User: What surface does this minibinder cover on its target, small ribosomal subunit protein uS8 from the Patescibacteria group?
Target: MVGDPIADLITRIKNAATAGKDSVSVPFSKIKLEIANLLKEEGYLSTVEESSDEKIVSARQIKMGLTRIAAGNGAVGMKKAKVNGVERVSKPSRRIYATMQEIREGAGHSKAGKGILVLSTTAGIVSGKTAVEKGLGGEVLFKIW
Starting binder: DEDYFDAEFYRFMRRIFRRQARRDARRAGLDPDSEEYQYEYEYEFRQMMRRMMREYRRAARRQ

Backbone model:
């Protein structure tokens, strides 16, 4: 059961998107909530809600609504999840870090819709764009697009 | 269009993987450019990029 909770989170988001689900829930943790809130700010999630079972404190959940966008040639009523893919970069067994300069030169936001890098920095969980704006490097957690 | 990552992103990812390989080699008491670590990290980097490209192409085909 030892695993990678970040990989578990982003995989569950991706799987829900692929399955056409409107939402996905995961057990609460602070880092998962921080990631979820960032993904909402970036438009990949439409809602982020905490819930708790008053009877079982450890049963806290984070429910995430998936952003849906027009599918196909703009056909009315056809929608798909905005999330197309995720890739875990840094792993517990193999940490990967980047400096602000490296992120600025290579973050890959050359066109709209190319996705984002998500990093853990001293300022918290941020996108690559925000890390550059703040002059921070950090651990490169994953890419989502 | 479901865009794919560009050459800048590829070079960025390869650079940070290579740096980590050198760091891990140093921690193991080896030459930072040890072929063992460089091959391991290059393999992992290429597998990651291959997975990302596959996901990109699959997403494009879903429409």
């Amino acid at each position: 059961m030892v695993g990678d909770p970040i990989a578990d989170l982003i995989t569950r988001i991706k799987n829900a998107a692929t399955a056409g689900k409107d939402s996905v829930s995961v057990p609460f943790s602070k880092i998962k909530l921080e990631i979820a809130n960032l993904l909402k700010e970036e438009g990949y999630l439409s809602t982020v809600e905490e819930s708790s079972d008053e009877k079982i404190v450890s049963a806290r959940q984070i429910k995430m609504g998936l952003t849906r966008i027009a599918a196909g040639n703009g056909a009315v009523g056809m929608k798909k999840a905005k999330v197309n893919g995720v890739e875990r970069v840094s792993k517990p067994s193999r940490r990967i870090y980047a400096t602000m300069q490296e992120i600025r030169e290579g973050a890959g936001h050359s066109k709209a819709g190319k996705g984002i890098l998500v990093l853990s920095t001293t300022a918290g969980i941020v996108s690559g764009k925000t890390a550059v704006e703040k002059g921070l490097g950090g651990e490169v957690l994953f890419k989502i697009w | 269009d479901e865009d794919y990552f560009d050459a800048e992103f590829y070079r960025f990812m390869r650079r940070i993987f290579r740096r980590q390989a050198r760091r891990d080699a140093r921690r193991a008491g080896l030459d930072p450019d040890s072929e063992e670590y460089q091959y391991e990290y290059e393999y992992e980097f290429r597998q990651m990029m291959r997975r990302m490209m596959r996901e990109y192409r699959r997403a494009a085909r879903r429409q």

Model: The binder's first helix lies across a largely nonpolar patch that includes target Ile96, Ala98, Ile103 and Leu117. Its second covers target Val89 and Trp145, among the charges of Lys14, Glu87 and Arg94. All structures and outcomes here are computed, with no experiment behind them.

User: With the starting binder as the baseline, does Asp6→Phe/Glu55→Leu improve or worsen binding?

Model: It greatly worsens predicted binding. Binder Asp6 only grazes target Lys114, while Glu55 forms a salt bridge with target Lys14 and rests against Trp145. Leucine cannot pair with that charge, which may matter, but the variant has no reliable pose and neither replacement is isolated.

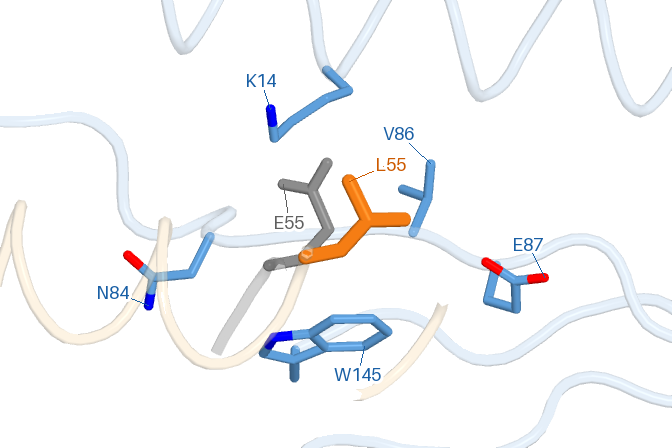
Glu55→Leu overlaid on the baseline pose near target Lys14 and Trp145, with the old side chain gray, the new one orange and target residues blue. Only one of the repeated predictions is pictured each time, with dashes for its possible hydrogen bonds; the description keeps to bonds found in a majority of the models.

User: Verdict on Phe17→Tyr?

Model: Detrimental, as modelled. Binder Phe17 lies against target Arg94 and Ile96; tyrosine keeps only Ile96. The added hydroxyl may suit this spot poorly, and a new salt bridge from binder Glu40 to target Arg94 does not compensate.

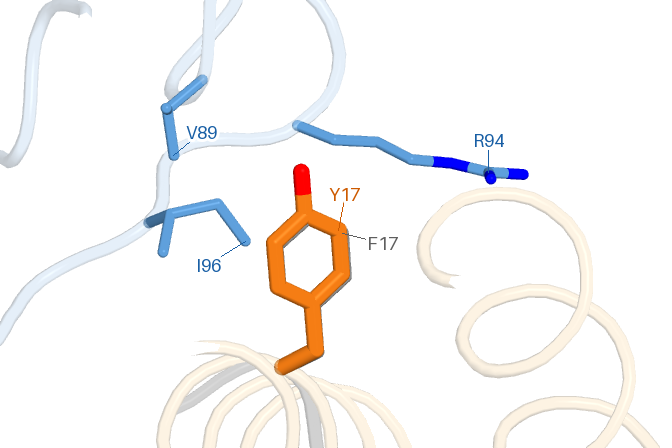
Phe17→Tyr beside target Val89, Arg94 and Ile96.

User: Should I expect Arg58→Tyr/Ala59→Leu/Arg62→Asn to boost binding?

Model: No, expect a decline. Removing binder Arg58 relieves a like-charge approach to target Lys14, but neither Tyr58 nor Asn62 finds a lasting partner. Leu59 touches target Asn84 as alanine does, and binder Arg15 stops packing against target Glu102. No single cause stands out.

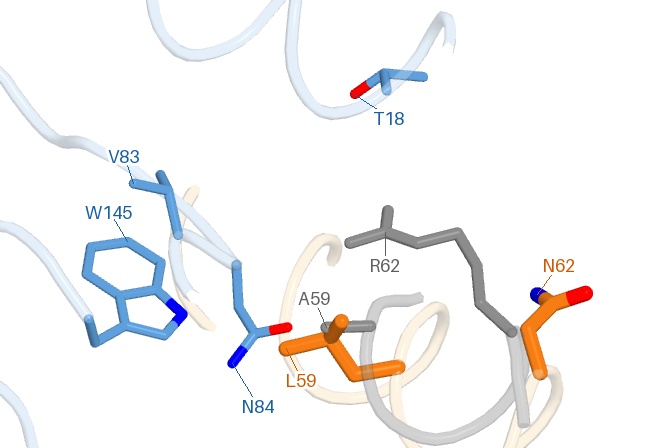
Ala59→Leu and Arg62→Asn near target Val83 and Asn84.

User: Does Glu44→Asp help or hurt?

Model: Neither; the prediction looks neutral. Binder Glu44 makes a salt bridge with target Arg94, which the shorter aspartate hardly reaches, so that bridge seems dispensable. The baseline stays.

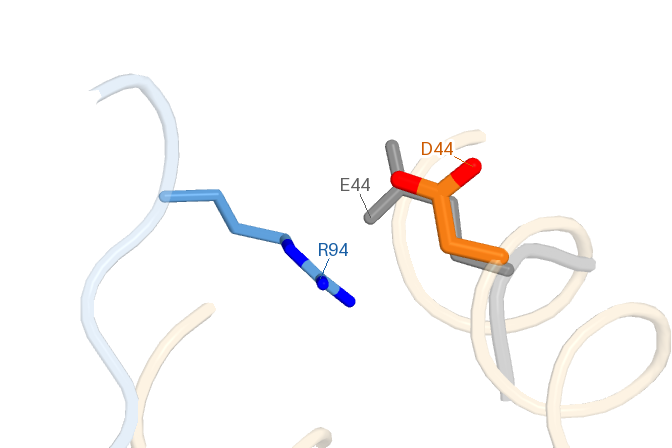
Glu44→Asp beside target Arg94.

User: Your verdict on Tyr4→Glu/Met48→Tyr/Glu55→Arg?

Model: Strongly detrimental in the prediction, with no dependable pose. In the baseline, binder Tyr4 brushes target Lys114 and Met48 sits on target Glu87 and Val89. Arg55 would turn the attraction to target Lys14 into repulsion, a plausible but unisolated cause.

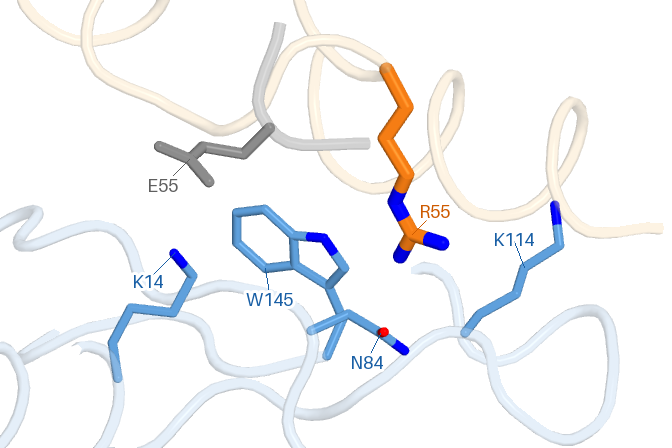
Glu55→Arg overlaid on the baseline pose near target Lys14 and Trp145.

User: Is a boost likely from Arg51→Trp/Glu55→Asp?

Model: No, expect a steep decline; the binder again has no trustworthy placement. Tryptophan cannot reproduce binder Arg51's salt bridge to target Glu87, and Asp55 keeps its charge but may fall short of target Lys14.

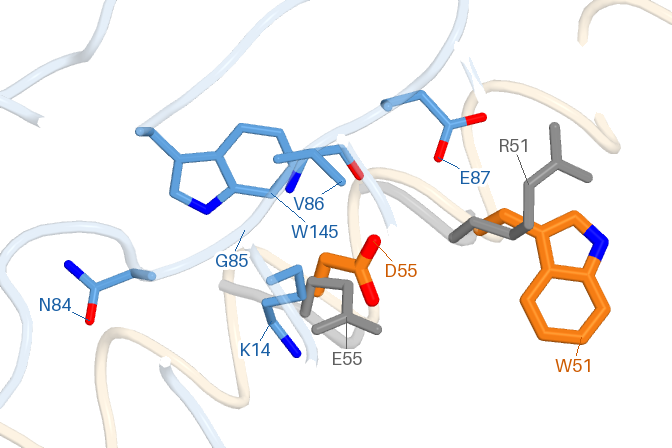
Arg51→Trp and Glu55→Asp overlaid on the baseline pose near target Lys14, Glu87 and Trp145.

User: Does Phe17→Trp/Tyr41→Pro/Glu44→Asp improve or worsen things?

Model: It sharply worsens the modelled interface. Binder Trp17 keeps phenylalanine's partners, but Pro41 and Asp44 both lose target Arg94, although binder Glu42 now pairs with it. Since Asp44 alone is neutral and proline disrupts helices, Pro41 is the natural suspect.

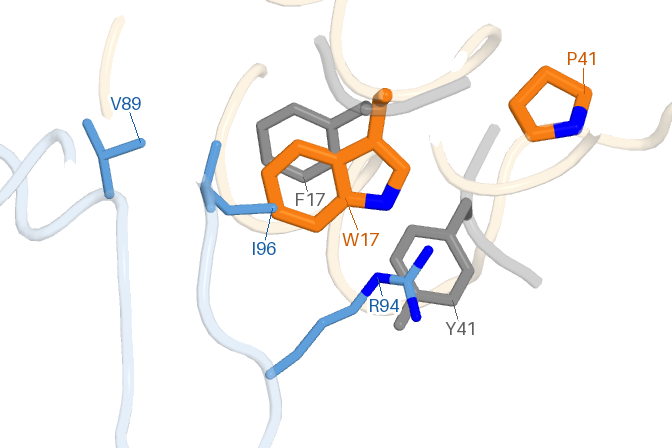
Phe17→Trp and Tyr41→Pro near target Arg94 and Ile96.

User: And the verdict on Met13→Ser/Tyr41→Phe?

Model: Predicted to be very detrimental. Binder Met13 covers target Val89 and Tyr41 leans on target Arg94; neither new residue holds a contact. Serine is probably too small and polar to cover valine, though the lost tyrosine hydroxyl may also count.

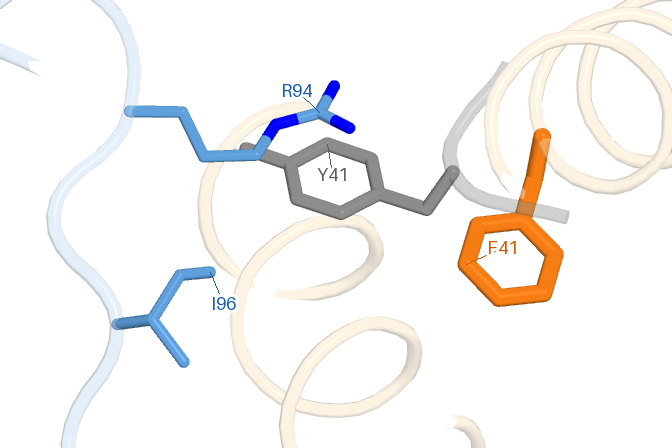
Tyr41→Phe near target Arg94 and Ile96.

User: Should Phe9→Gln/Met52→Tyr/Tyr56→Met strengthen binding?

Model: No, expect a large drop. Binder Tyr52 and Met56 retain their predecessors' partners, including target Trp145. Gln9, however, trades packing on target Leu117 and Lys143 for a hydrogen bond to Lys143, and binder Tyr41 and Glu44 stop packing against target Arg94. New polar contacts apparently cannot offset the lost packing.

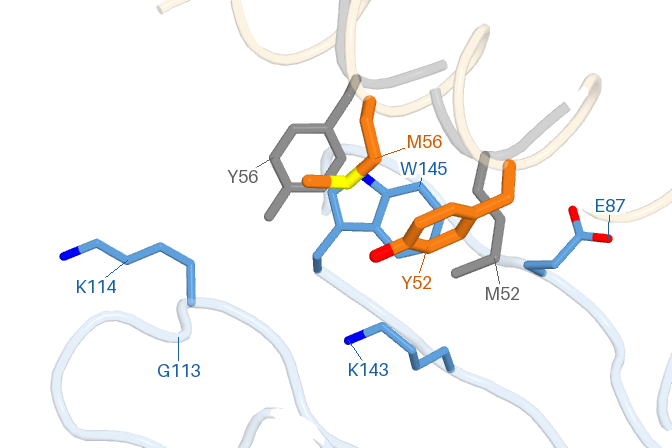
Met52→Tyr and Tyr56→Met near target Glu87, Lys143 and Trp145.

User: Is Met48→Phe better or worse?

Model: Worse, by prediction. Like methionine, the ring touches target Glu87 and Val89. Yet binder Phe17 and Gln20 lose target Ile96, and Arg51 stops packing on Glu87, despite gains at the binder's N-terminus. The rigid ring may alter how the helices settle.

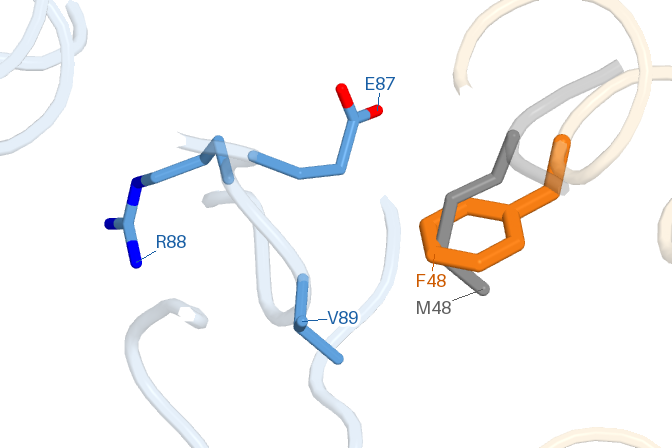
Met48→Phe beside target Glu87 and Val89.

User: What is the verdict on Arg19→Tyr/Met48→Arg/Gln63→Ile?

Model: Highly detrimental as computed, leaving no credible pose. Binder Arg19 normally hydrogen-bonds to the backbone of target Tyr97 and pairs with Glu102, a dual role tyrosine cannot copy. Arg48 would put charge beside target Val89, while binder Gln63 is peripheral. The causes cannot be separated.

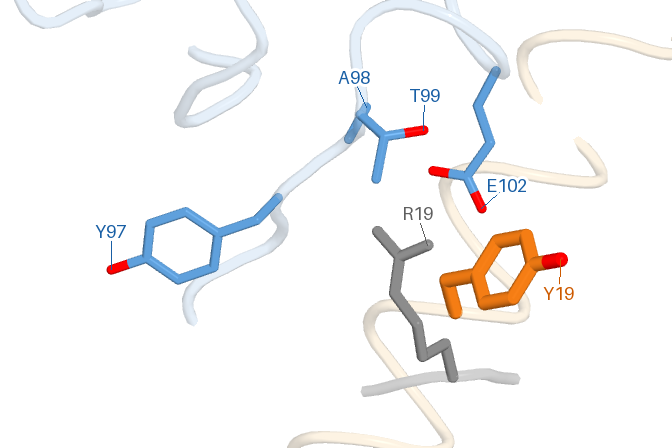
Arg19→Tyr overlaid on the baseline pose near target Tyr97 and Glu102.

User: Should I expect a boost from Glu8→Asp/Glu44→Asp/Glu55→Gln?

Model: Yes, a boost is predicted, and this becomes the baseline. Binder Gln55 gives up the salt bridge but packs against target Lys14 and Trp145, and hydrogen-bonds to Glu87 and the Val86 backbone. An amide can donate hydrogen bonds where a carboxylate cannot, which may explain the gain, though this trial doesn't isolate it. Binder Asp8 remains marginal, and Asp44 here keeps the bridge to target Arg94.

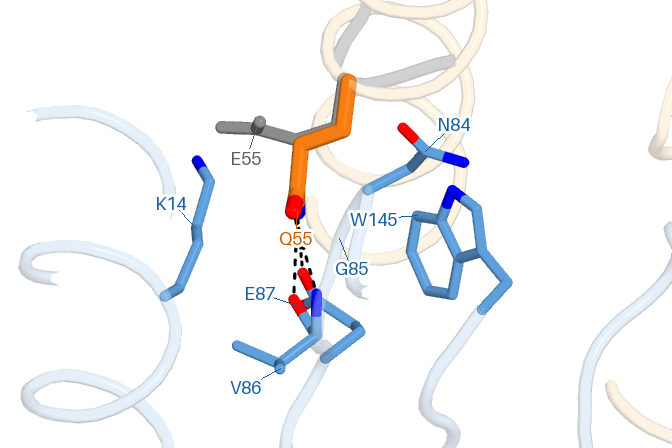
Glu55→Gln among target Lys14, Val86, Glu87 and Trp145.

User: Does Ile16→Val improve or worsen that baseline?

Model: It improves predicted binding and carries forward. Binder residue 16 moves from target Ile96 and Ala98 to Glu102. Some nearby packing goes, but the backbones of binder Asp3 and Phe5 bond to target Lys114, and Tyr4 meets Asn84. The smaller side chain perhaps lets the binder seat differently.

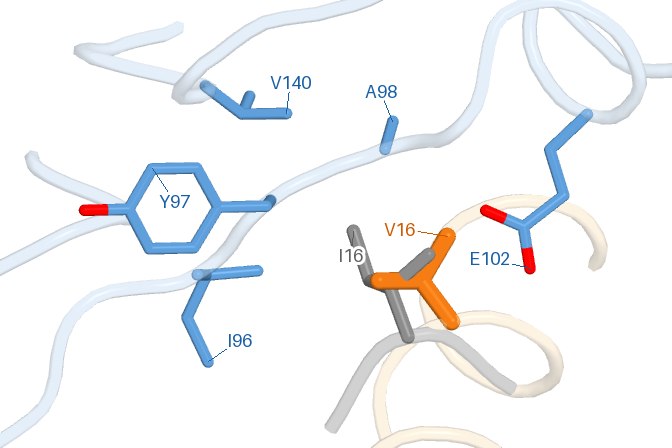
Ile16→Val near target Ile96, Ala98 and Glu102.

User: Verdict on Asp3→Glu/Phe12→Met?

Model: Beneficial in the model, so both join the baseline. Binder Glu3 keeps the backbone bond to target Lys114. Met12 retains target Glu102, Ile103 and Leu117 and exchanges Ala98 for Gly106, while binder Val16 picks up Ala98. Flexible methionine may fit this patch better, but Glu3 could contribute.

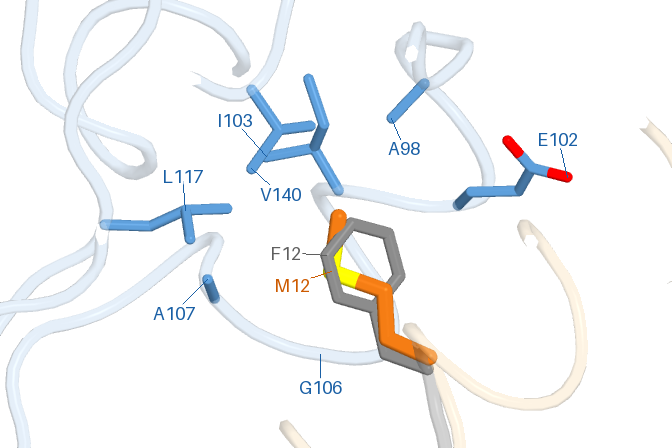
Phe12→Met among target Glu102, Ile103, Gly106 and Leu117.

User: Would Val16→His/Tyr56→Ile boost binding?

Model: No, expect a severe decline, with no convincing pose. Histidine may be too bulky and polar for binder Val16's place against target Ala98 and Glu102, and isoleucine removes the ring resting on target Trp145. Either could be responsible.

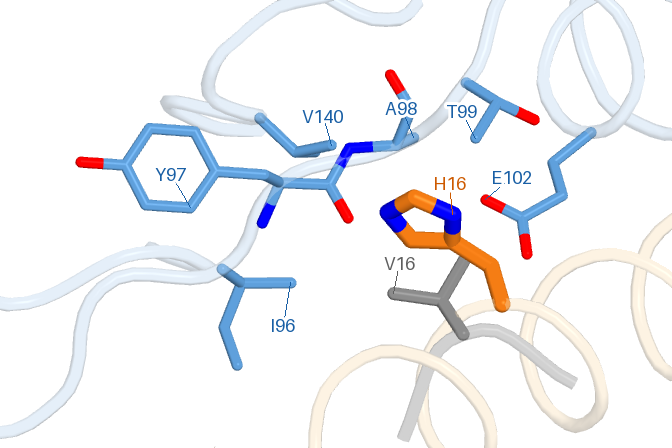
Val16→His overlaid on the baseline pose near target Ala98 and Glu102.

User: Does Asp8→Gln/Gln20→Leu/Met52→Glu improve or worsen binding?

Model: It worsens the prediction greatly, and the binder shifts. Binder Gln8 still touches target Gly106, but Leu20 loses glutamine's hydrogen bonds to the target Arg95 and Tyr97 backbones. Glu52 loses target Glu87 and Trp145, possibly repelled by the former.

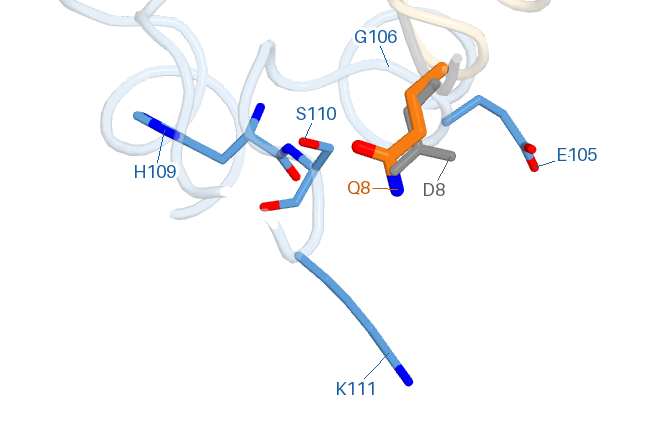
Asp8→Gln near target Glu105 and Gly106.

User: Which design is best overall?

Model: The one carrying Asp3→Glu/Glu8→Asp/Phe12→Met/Ile16→Val/Glu44→Asp/Glu55→Gln. Its predicted interface is confident and far better than the starting one.
Final binder: DEEYFDADFYRMMRRVFRRQARRDARRAGLDPDSEEYQYEYEYDFRQMMRRMMRQYRRAARRQ

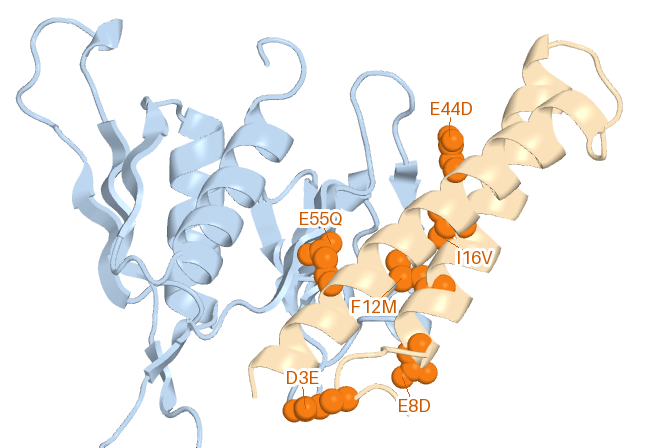
The final complex, with the target pale blue, the binder pale orange and side chains that differ from the start as orange spheres.

User: What does this target want from a binder?

Model: The predictions favor nonpolar side chains on the binder's first helix: Phe9 and Met12 over target Leu117, Met13 on Val89, a compact Val16 by Ala98, and Phe17 on Ile96. Beside them, binder Arg19 and Gln20 supply hydrogen bonds to the target's backbone.

On the second helix, they favor binder Tyr41 against target Arg94, flexible Met48 over Val89, Arg51 paired with Glu87, and Met52, Tyr56 and the amide of Gln55 around Trp145. Either acid serves at binder position 44.

They disfavor binder Tyr17 and Phe48. Less certainly, since these come only in combinations, they argue against proline at 41, polar residues at 9, 13 or 16, charges at 48 or 52, and leucine, arginine or aspartate at 55.